# Shaping a minibinder against corrinoid adenosyltransferase

The starting design is a 64-residue helical minibinder that lies across several helices and a loop of a bacterial corrinoid adenosyltransferase. Nothing here was measured: both the structures and the effects on binding are computed predictions.

Target: MGNRLSAIVTRTGDTGTTGMADGTRRAKNDIRVHCLGEIDELNAALGVTLSFLQDLPEKQVLIGVQHDLFDIGAELCQPGKTLIKQLHIDSIETSAAKFNEPLPALKEFILPGGSQAVAFLHLARTICRRVERSLVLLKETENLNPITGQYINRLSDLLFILARSVANRDPGSEVYWQSKYSRLGDE

Starting binder: MKRKKAIELAIASYPPEVREKMLEVLRERGVFEDDSDMAFEDILALLQESGFKSFDELAEYVKQ

A model of the two together, with the target as the first chain:
């Protein structure tokens, strides 16, 4: 456990509450606390993904994302703080375009799987989409840096593209949906 | 991402002149009237709602 975790997440939550970096306390089922936990979960899922990646250029992008997710956690702990900026969005979009460029056009929907790294990239993608839904709920009742919402939205797209990029390093390795399996008797 | 950006990424592998015509057809079909964000994973569903089964089918359509 790093000093960052000790500074952000305390062990004083036995009463069903937890402390925030701004000195307030919240119920553990509070939407902001929920978002903090889901950001941490997303970052852990990226950590699992990284453990299956060799020295691929996708790895460096994901490490950069892990640092950005720490910054998002710091924002969530300090309502009103802004750490995620337009340049973080631009970086996500630049990476998405770069890794997408050599990919073939999608011919069919992709099943989320393949190699371990690809499977965990897709798992992280779906966790990221859950984070996005939770941030939409938070925004309804509390201040949220609007750039952070955009970052999470773009991140799920980046993770999809990176999953394709890793899968396509072994041509023919992408697993496509075959509609006749899902529509029995559509012969 | 925005629909136009998502489409541009999805068709990046086609020749530039084909891409321009593909974008024109999708514009005529009203695809870009909605400025909300979409998930890139849903790009084929968006295309199919506009009347094409695949980007290859759209590419063939614009060559006529």
């Amino acid at each position: 456990m790093g000093n960052r975790l000790s500074a952000i997440v305390t062990r004083t939550g036995d009463t069903g509450t937890t402390g925030m970096a701004d000195g307030t306390r919240r119920a553990k089922n509070d939407i902001r606390v929920h978002c903090l936990g889901e950001i941490d979960e997303l970052n852990a899922a990226l950590g699992v993904t990284l453990s299956f990646l060799q020295d691929l250029p996708e790895k460096q992008v994901l490490i950069g994302v892990q640092h950005d997710l720490f910054d998002i956690g710091a924002e969530l702990c300090q309502p009103g703080k802004t750490l995620i900026k337009q340049l973080h969005i631009d970086s996500i979009e630049t990476s998405a375009a770069k890794f997408n460029e050599p990919l073939p056009a999608l011919k069919e929907f992709i099943l989320p799987g393949g190699s371990q790294a690809v499977a965990f990239l897709h798992l992280a993608r779906t966790i990221c989409r859950r984070v996005e839904r939770s941030l939409v709920l938070l925004k309804e009742t509390e201040n949220l840096n609007p750039i952070t919402g955009q970052y999470i939205n773009r991140l799920s797209d980046l993770l999809f593209i990176l999953a394709r990029s890793v899968a396509n390093r072994d041509p023919g390795s992408e697993v496509y949906w075959q509609s006749k399996y899902s529509r029995l008797g559509d012969e | 991402m925005k629909r136009k950006k998502a489409i541009e990424l999805a068709i990046a592998s086609y020749p530039p002149e084909v891409r321009e015509k593909m974008l024109e057809v999708l514009r005529e079909r009203g695809v870009f009237e909605d400025d909300s964000d979409m998930a890139f994973e849903d790009i084929l569903a968006l295309l199919q709602e506009s009347g094409f089964k695949s980007f290859d089918e759209l590419a063939e359509y614009v060559k006529q």

A binder loop sets Phe40 against target Asp157, Phe160 and Ile161, while neighboring Glu41 forms salt bridges with target Arg125 and Arg129. Binder Met1 and Leu9 also meet the target helices. Along the target loop, binder Tyr14 rests on Ala105, Leu44 and Ala45 meet Phe109, and Asp56 pairs with Lys107. Each variant is built on the best design so far, called the reference.

## Around the target's arginines

In the computational screen, Phe40Trp/Glu41Asp/Asp42Leu is predicted to weaken binding greatly. The binder can no longer be placed reliably. Tryptophan may be too bulky for the Phe40 site, and aspartate too short to reach both arginines, but their effects cannot be separated.

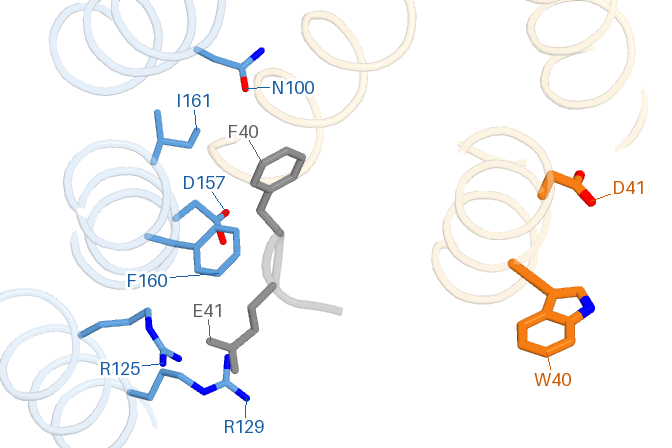
Phe40Trp and Glu41Asp, overlaid on the earlier pose near target Arg125, Arg129 and Phe160, with old side chains gray, new ones orange and target residues blue. The close-ups each come from a single predicted structure, whose polar contacts are dashed; the text follows the consensus of the predictions, so the two can differ.

Modeling suggests that Ala10Trp/Glu41Gln loosens binding. Again, no dependable pose emerges. Glutamine keeps glutamate's length but lacks the charge behind its salt bridges, while tryptophan adds bulk where alanine only grazed target Ala105.

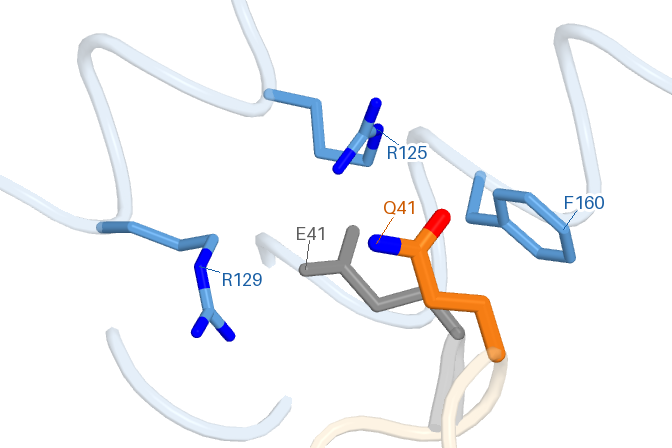
Glu41Gln beside target Arg125, Arg129 and Phe160.

Carrying Ala39Ser/Ala45Glu/Leu47Pro, the modeled complex appears less stable than the reference. Binder Ser39 gains a hydrogen bond to target Arg129 and Glu45 still meets Phe109, but Tyr14 loses its hold on Ala105. Position 47 makes no lasting contact, though proline there could disrupt the binder's third helix.

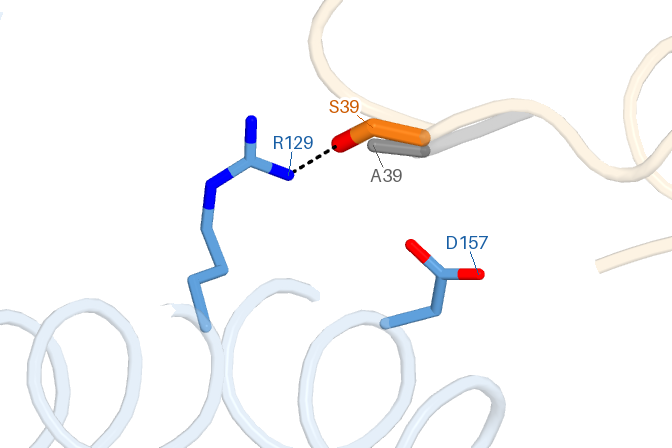
Ala39Ser with target Arg129 and Asp157.

If Ala10Tyr/Ala12His goes ahead, the reference is expected to remain the better binder. The larger side chains reach target Leu106 and Glu101, respectively. However, binder Tyr14 leaves Ala105, and Glu41 loses packing against Arg129 and sits near the target's negative Asp157. Those costs may outweigh the new contacts.

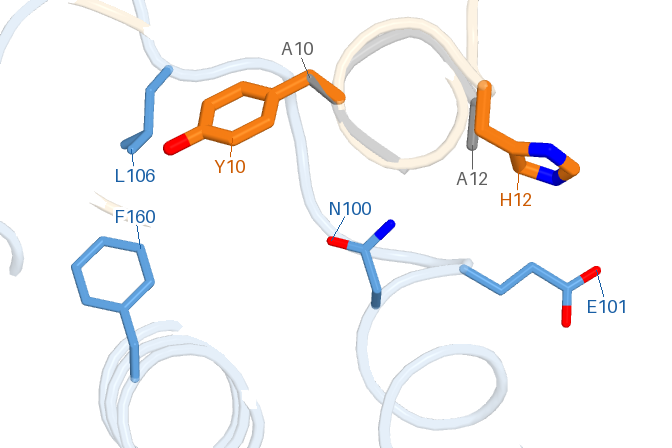
Ala10Tyr and Ala12His near target Asn100, Glu101 and Leu106.

Predicted affinity increases following Ala39Pro/Ser54Asn, which becomes the reference. Proline rests against target Arg129, which alanine only brushed, and may stiffen the binder loop. Asn54 packs against target Lys107 and hydrogen-bonds to its backbone, where serine had no stable contact. Either substitution could supply the gain.

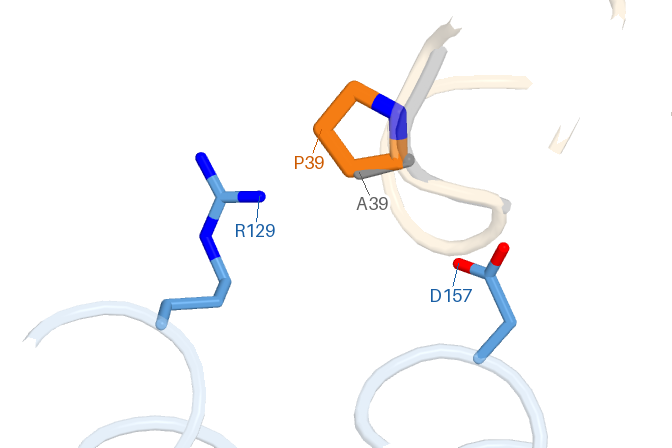
Ala39Pro beside target Arg129 and Asp157.

## The surface around target Phe109 and Phe160

Ile43Met/Ala45Tyr/Leu47Ala probably tightens binding, according to the prediction, and is carried forward. Flexible Met43 reaches target Phe160, whereas isoleucine only skimmed Leu106. Tyr45 offers target Phe109 an aromatic ring in place of a methyl group, and position 47 stays off the interface. Better nonpolar packing may offset two losses: binder Asp37's salt bridge to Arg154 and binder Gln48's contact with Phe109.

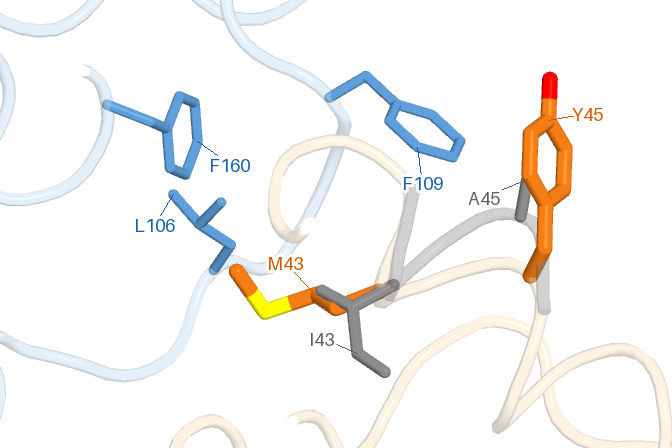
Ala45Tyr and Ile43Met with target Leu106, Phe109 and Phe160.

Phe40Trp/Leu44Phe/Asn54Met is predicted to weaken binding sharply. No reliable pose remains to inspect. The larger rings may crowd the surfaces that Phe40 and Leu44 fitted, and methionine lacks the amide that presumably bonded to target Lys107.

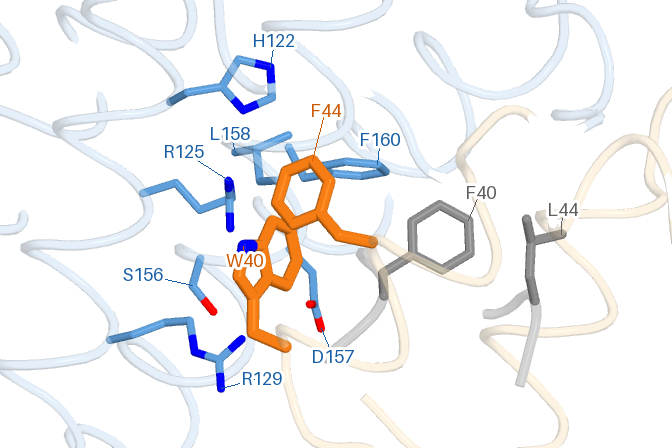
Phe40Trp and Leu44Phe, overlaid on the earlier pose near target Arg125, Asp157 and Phe160.

The modeled complex suggests that Leu9Tyr/Phe40Asp/Asp42Trp loosens binding greatly. Binder Tyr9 touches more of the target helices, and position 42 stays peripheral. Asp40 forms salt bridges with both target arginines, but gives up Ile161 and the backbone hydrogen bond to Asp157, whose like charge lies close. Binder Pro39 also leaves Arg129. New salt bridges seem a poor trade for a well-seated ring.

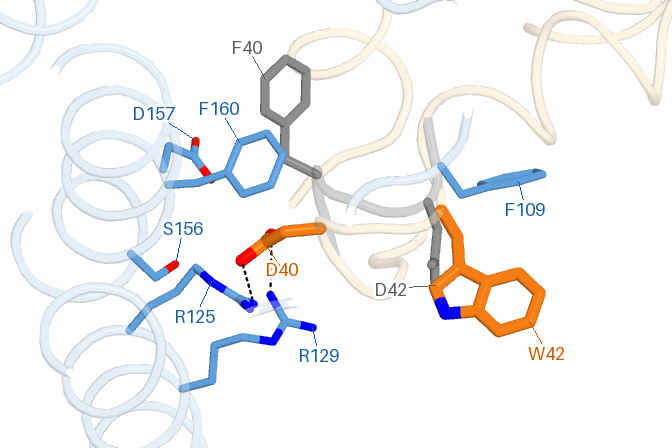
Phe40Asp and Asp42Trp near target Phe109, Arg125, Arg129 and Asp157, with the old binder overlaid on the new pose.

With Tyr14Trp/Glu41Trp/Asn54Asp, the computed complex appears far less stable, and its geometry is uncertain. Trp41 cannot replace glutamate's salt bridges, a plausible cause, although the residues facing target Ala105 and Lys107 change too.

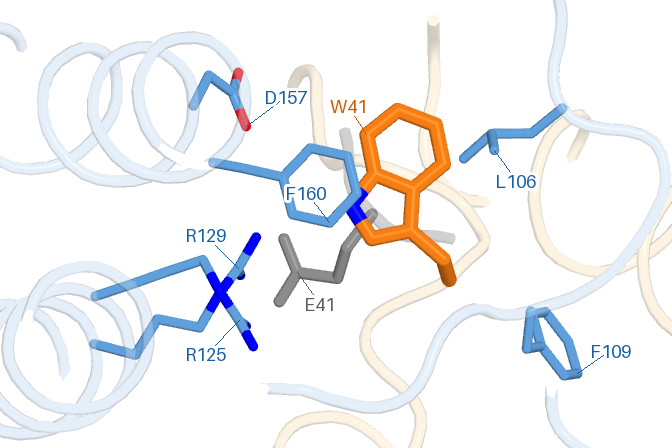
Glu41Trp among target Arg125, Arg129, Asp157 and Phe160.

## The target loop and the interface rim

If Tyr14Phe/Met38Ile/Tyr45Met goes ahead, predicted binding roughly matches the reference, which stays in place. Phe14 still meets target Ala105, Met45 still meets Phe109, and position 38 remains marginal. Neither tyrosine hydroxyl appears essential.

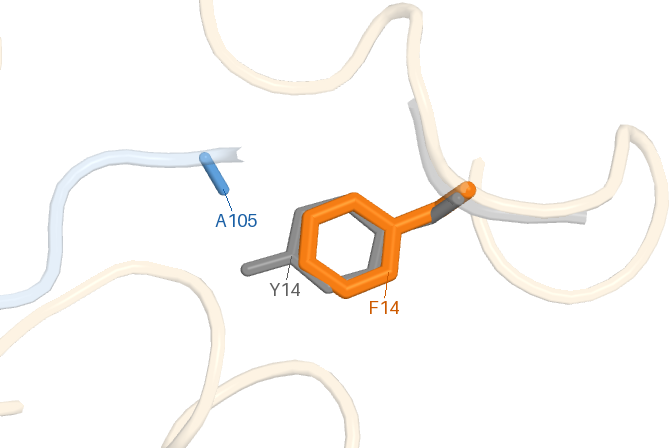
Tyr14Phe beside target Ala105.

Computed affinity rises following Lys4Arg/Phe32Leu/Met38Ile, making this variant the reference. Positions 4 and 32 have no persistent target contact before or after, and Ile38, like methionine, only grazes target Asp157. Binder Met43 now settles against target Leu106, perhaps through a shift within the binder, but the substituted residues' own contacts do not explain the gain.

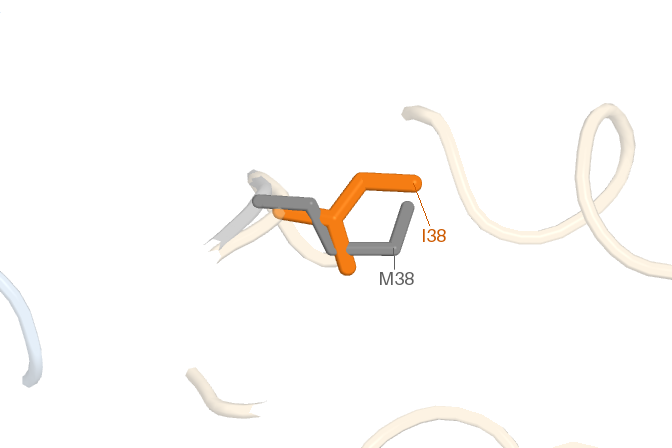
Met38Ile, with no target residue close enough to draw.

Leu9Glu/Ser13Met/Tyr14Phe probably leaves binding much weaker, by prediction. The binder finds no convincing placement. Since Phe14 was tolerated earlier, suspicion falls on the other two substitutions, particularly the charge introduced where Leu9 lay against target Ala97.

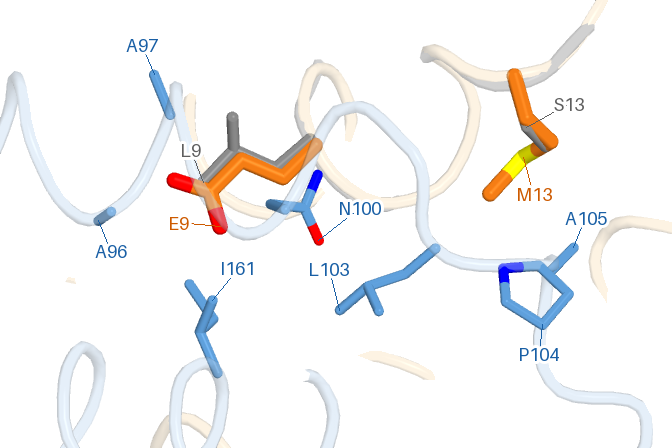
Leu9Glu and Ser13Met, overlaid on the earlier pose near target Ala97, Asn100 and Ala105.

In the screen, Ala12Leu/Leu44Ile is predicted to weaken binding greatly. Yet Leu12 gains contact with target Glu101, and Ile44 keeps Glu108 and Phe109 while adding Leu106. The contacts offer no clear explanation, a reminder that touching more of the target need not help.

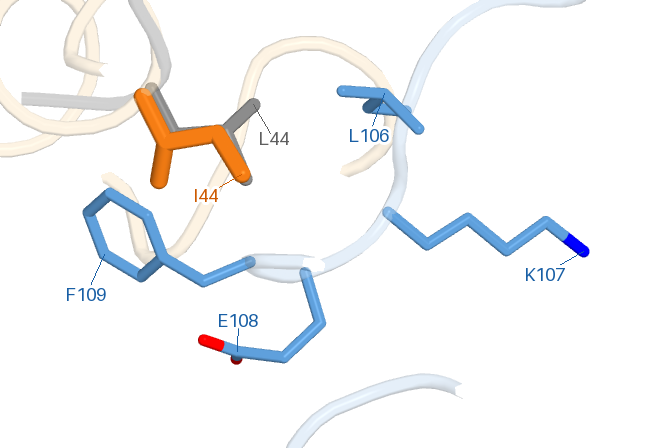
Leu44Ile with target Leu106, Glu108 and Phe109.

The modeled complex suggests much looser binding with Ser13Asn/Tyr14Leu/Tyr45Phe. Asn13 remains peripheral and Phe45 keeps target Phe109, but Leu14 loses Ala105. Binder Leu44 gains target Leu106, while Phe40 loses Asn100. Because phenylalanine earlier preserved the Ala105 contact, position 14 may need a ring of that size.

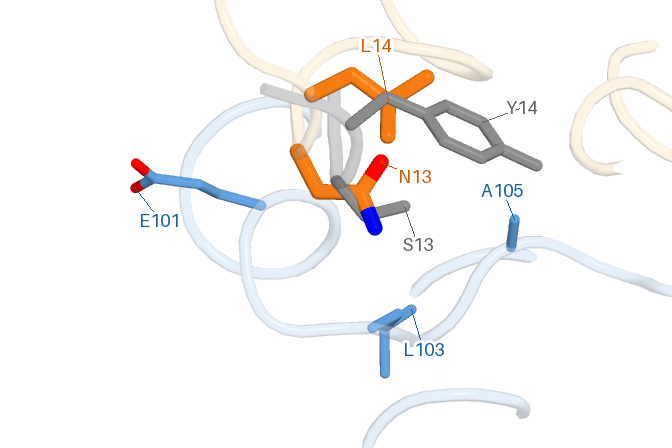
Ser13Asn and Tyr14Leu near target Glu101, Leu103 and Ala105.

## The binder's central loop and third helix

Carrying Ile38Val/Met43Ser/Glu49Gln, the predicted complex appears less stable. Small, polar Ser43 scarcely reaches target Leu106, and binder Phe40 again loses Asn100. Positions 38 and 49 contribute little contact either way, so lost methionine packing is the likeliest cause.

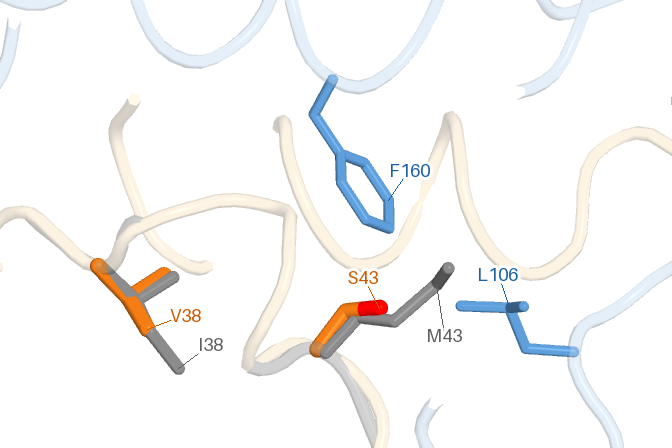
Met43Ser and Ile38Val with target Leu106 and Phe160.

Against Pro39Ser/Tyr45Glu/Asp56Glu, the reference is expected to remain the better binder. Ser39 trades packing on target Arg129 for a hydrogen bond, Glu45 only brushes Phe109, and position 56 loses its already faint contacts. Binder Glu41 also loses packing against Arg125. Ser39 and Glu45 have now fared poorly together twice, so their roles remain entangled.

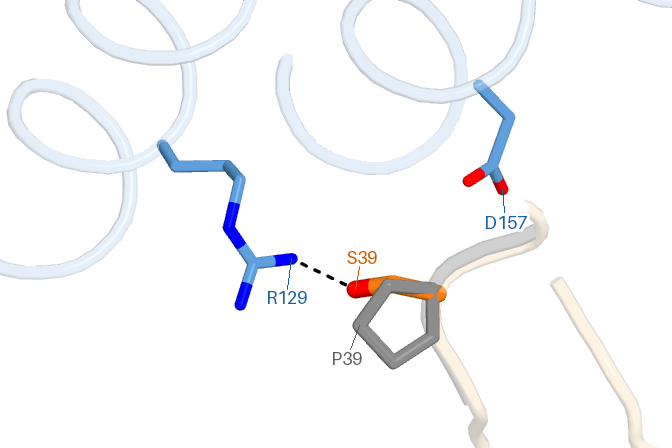
Pro39Ser beside target Arg129 and Asp157.

Predicted affinity falls steeply following Glu41Trp/Asp42Ala/Leu44Ala, and no trustworthy pose results. The variant removes the charge facing the target arginines and most of the side chain facing Glu108 and Phe109, plausibly undoing two anchors at once.

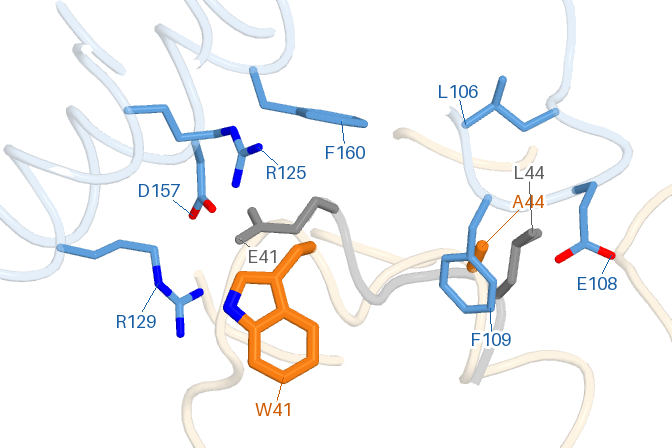
Glu41Trp and Leu44Ala, overlaid on the earlier pose near target Phe109, Arg125 and Arg129.

## The whole interface

The best design carries Lys4Arg/Phe32Leu/Met38Ile/Ala39Pro/Ile43Met/Ala45Tyr/Leu47Ala/Ser54Asn. It is predicted to bind far better than the start, with a confidently modeled interface.

Final binder: MKRRKAIELAIASYPPEVREKMLEVLRERGVLEDDSDIPFEDMLYLAQESGFKNFDELAEYVKQ

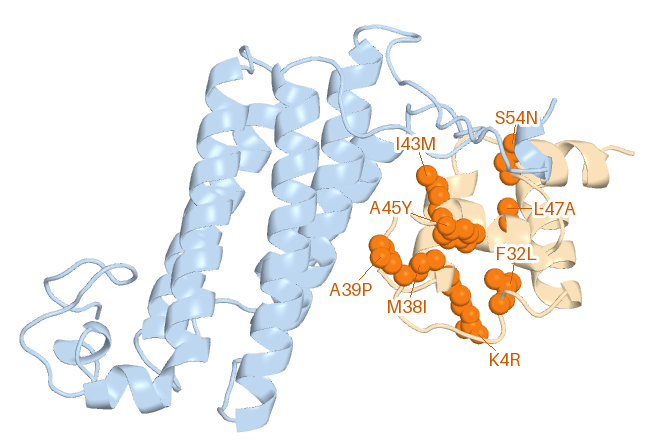
The final complex, with the target pale blue, the binder pale orange and side chains that differ from the start as orange spheres.

The predictions favor a binder that keeps Phe40 against target Phe160 and Ile161, with Glu41 bridging Arg125 and Arg129. Every variant that changes either fares worse, though always alongside other substitutions. Around that center, they favor nonpolar packing: binder Pro39 on Arg129, Met43 on Leu106, and Leu44 and a sizable residue such as Tyr45 on Phe109. Farther out, they favor leucine at binder position 9, tyrosine or phenylalanine at 14, and Asn54 bonding to the backbone of target Lys107.

The same predictions argue against tryptophan at 40 or 41, losing Glu41's charge or reach, acidic residues at 9, 40 or 45, replacing Leu44, and proline within the third helix. They give little support to adding contacts at the expense of those already in place.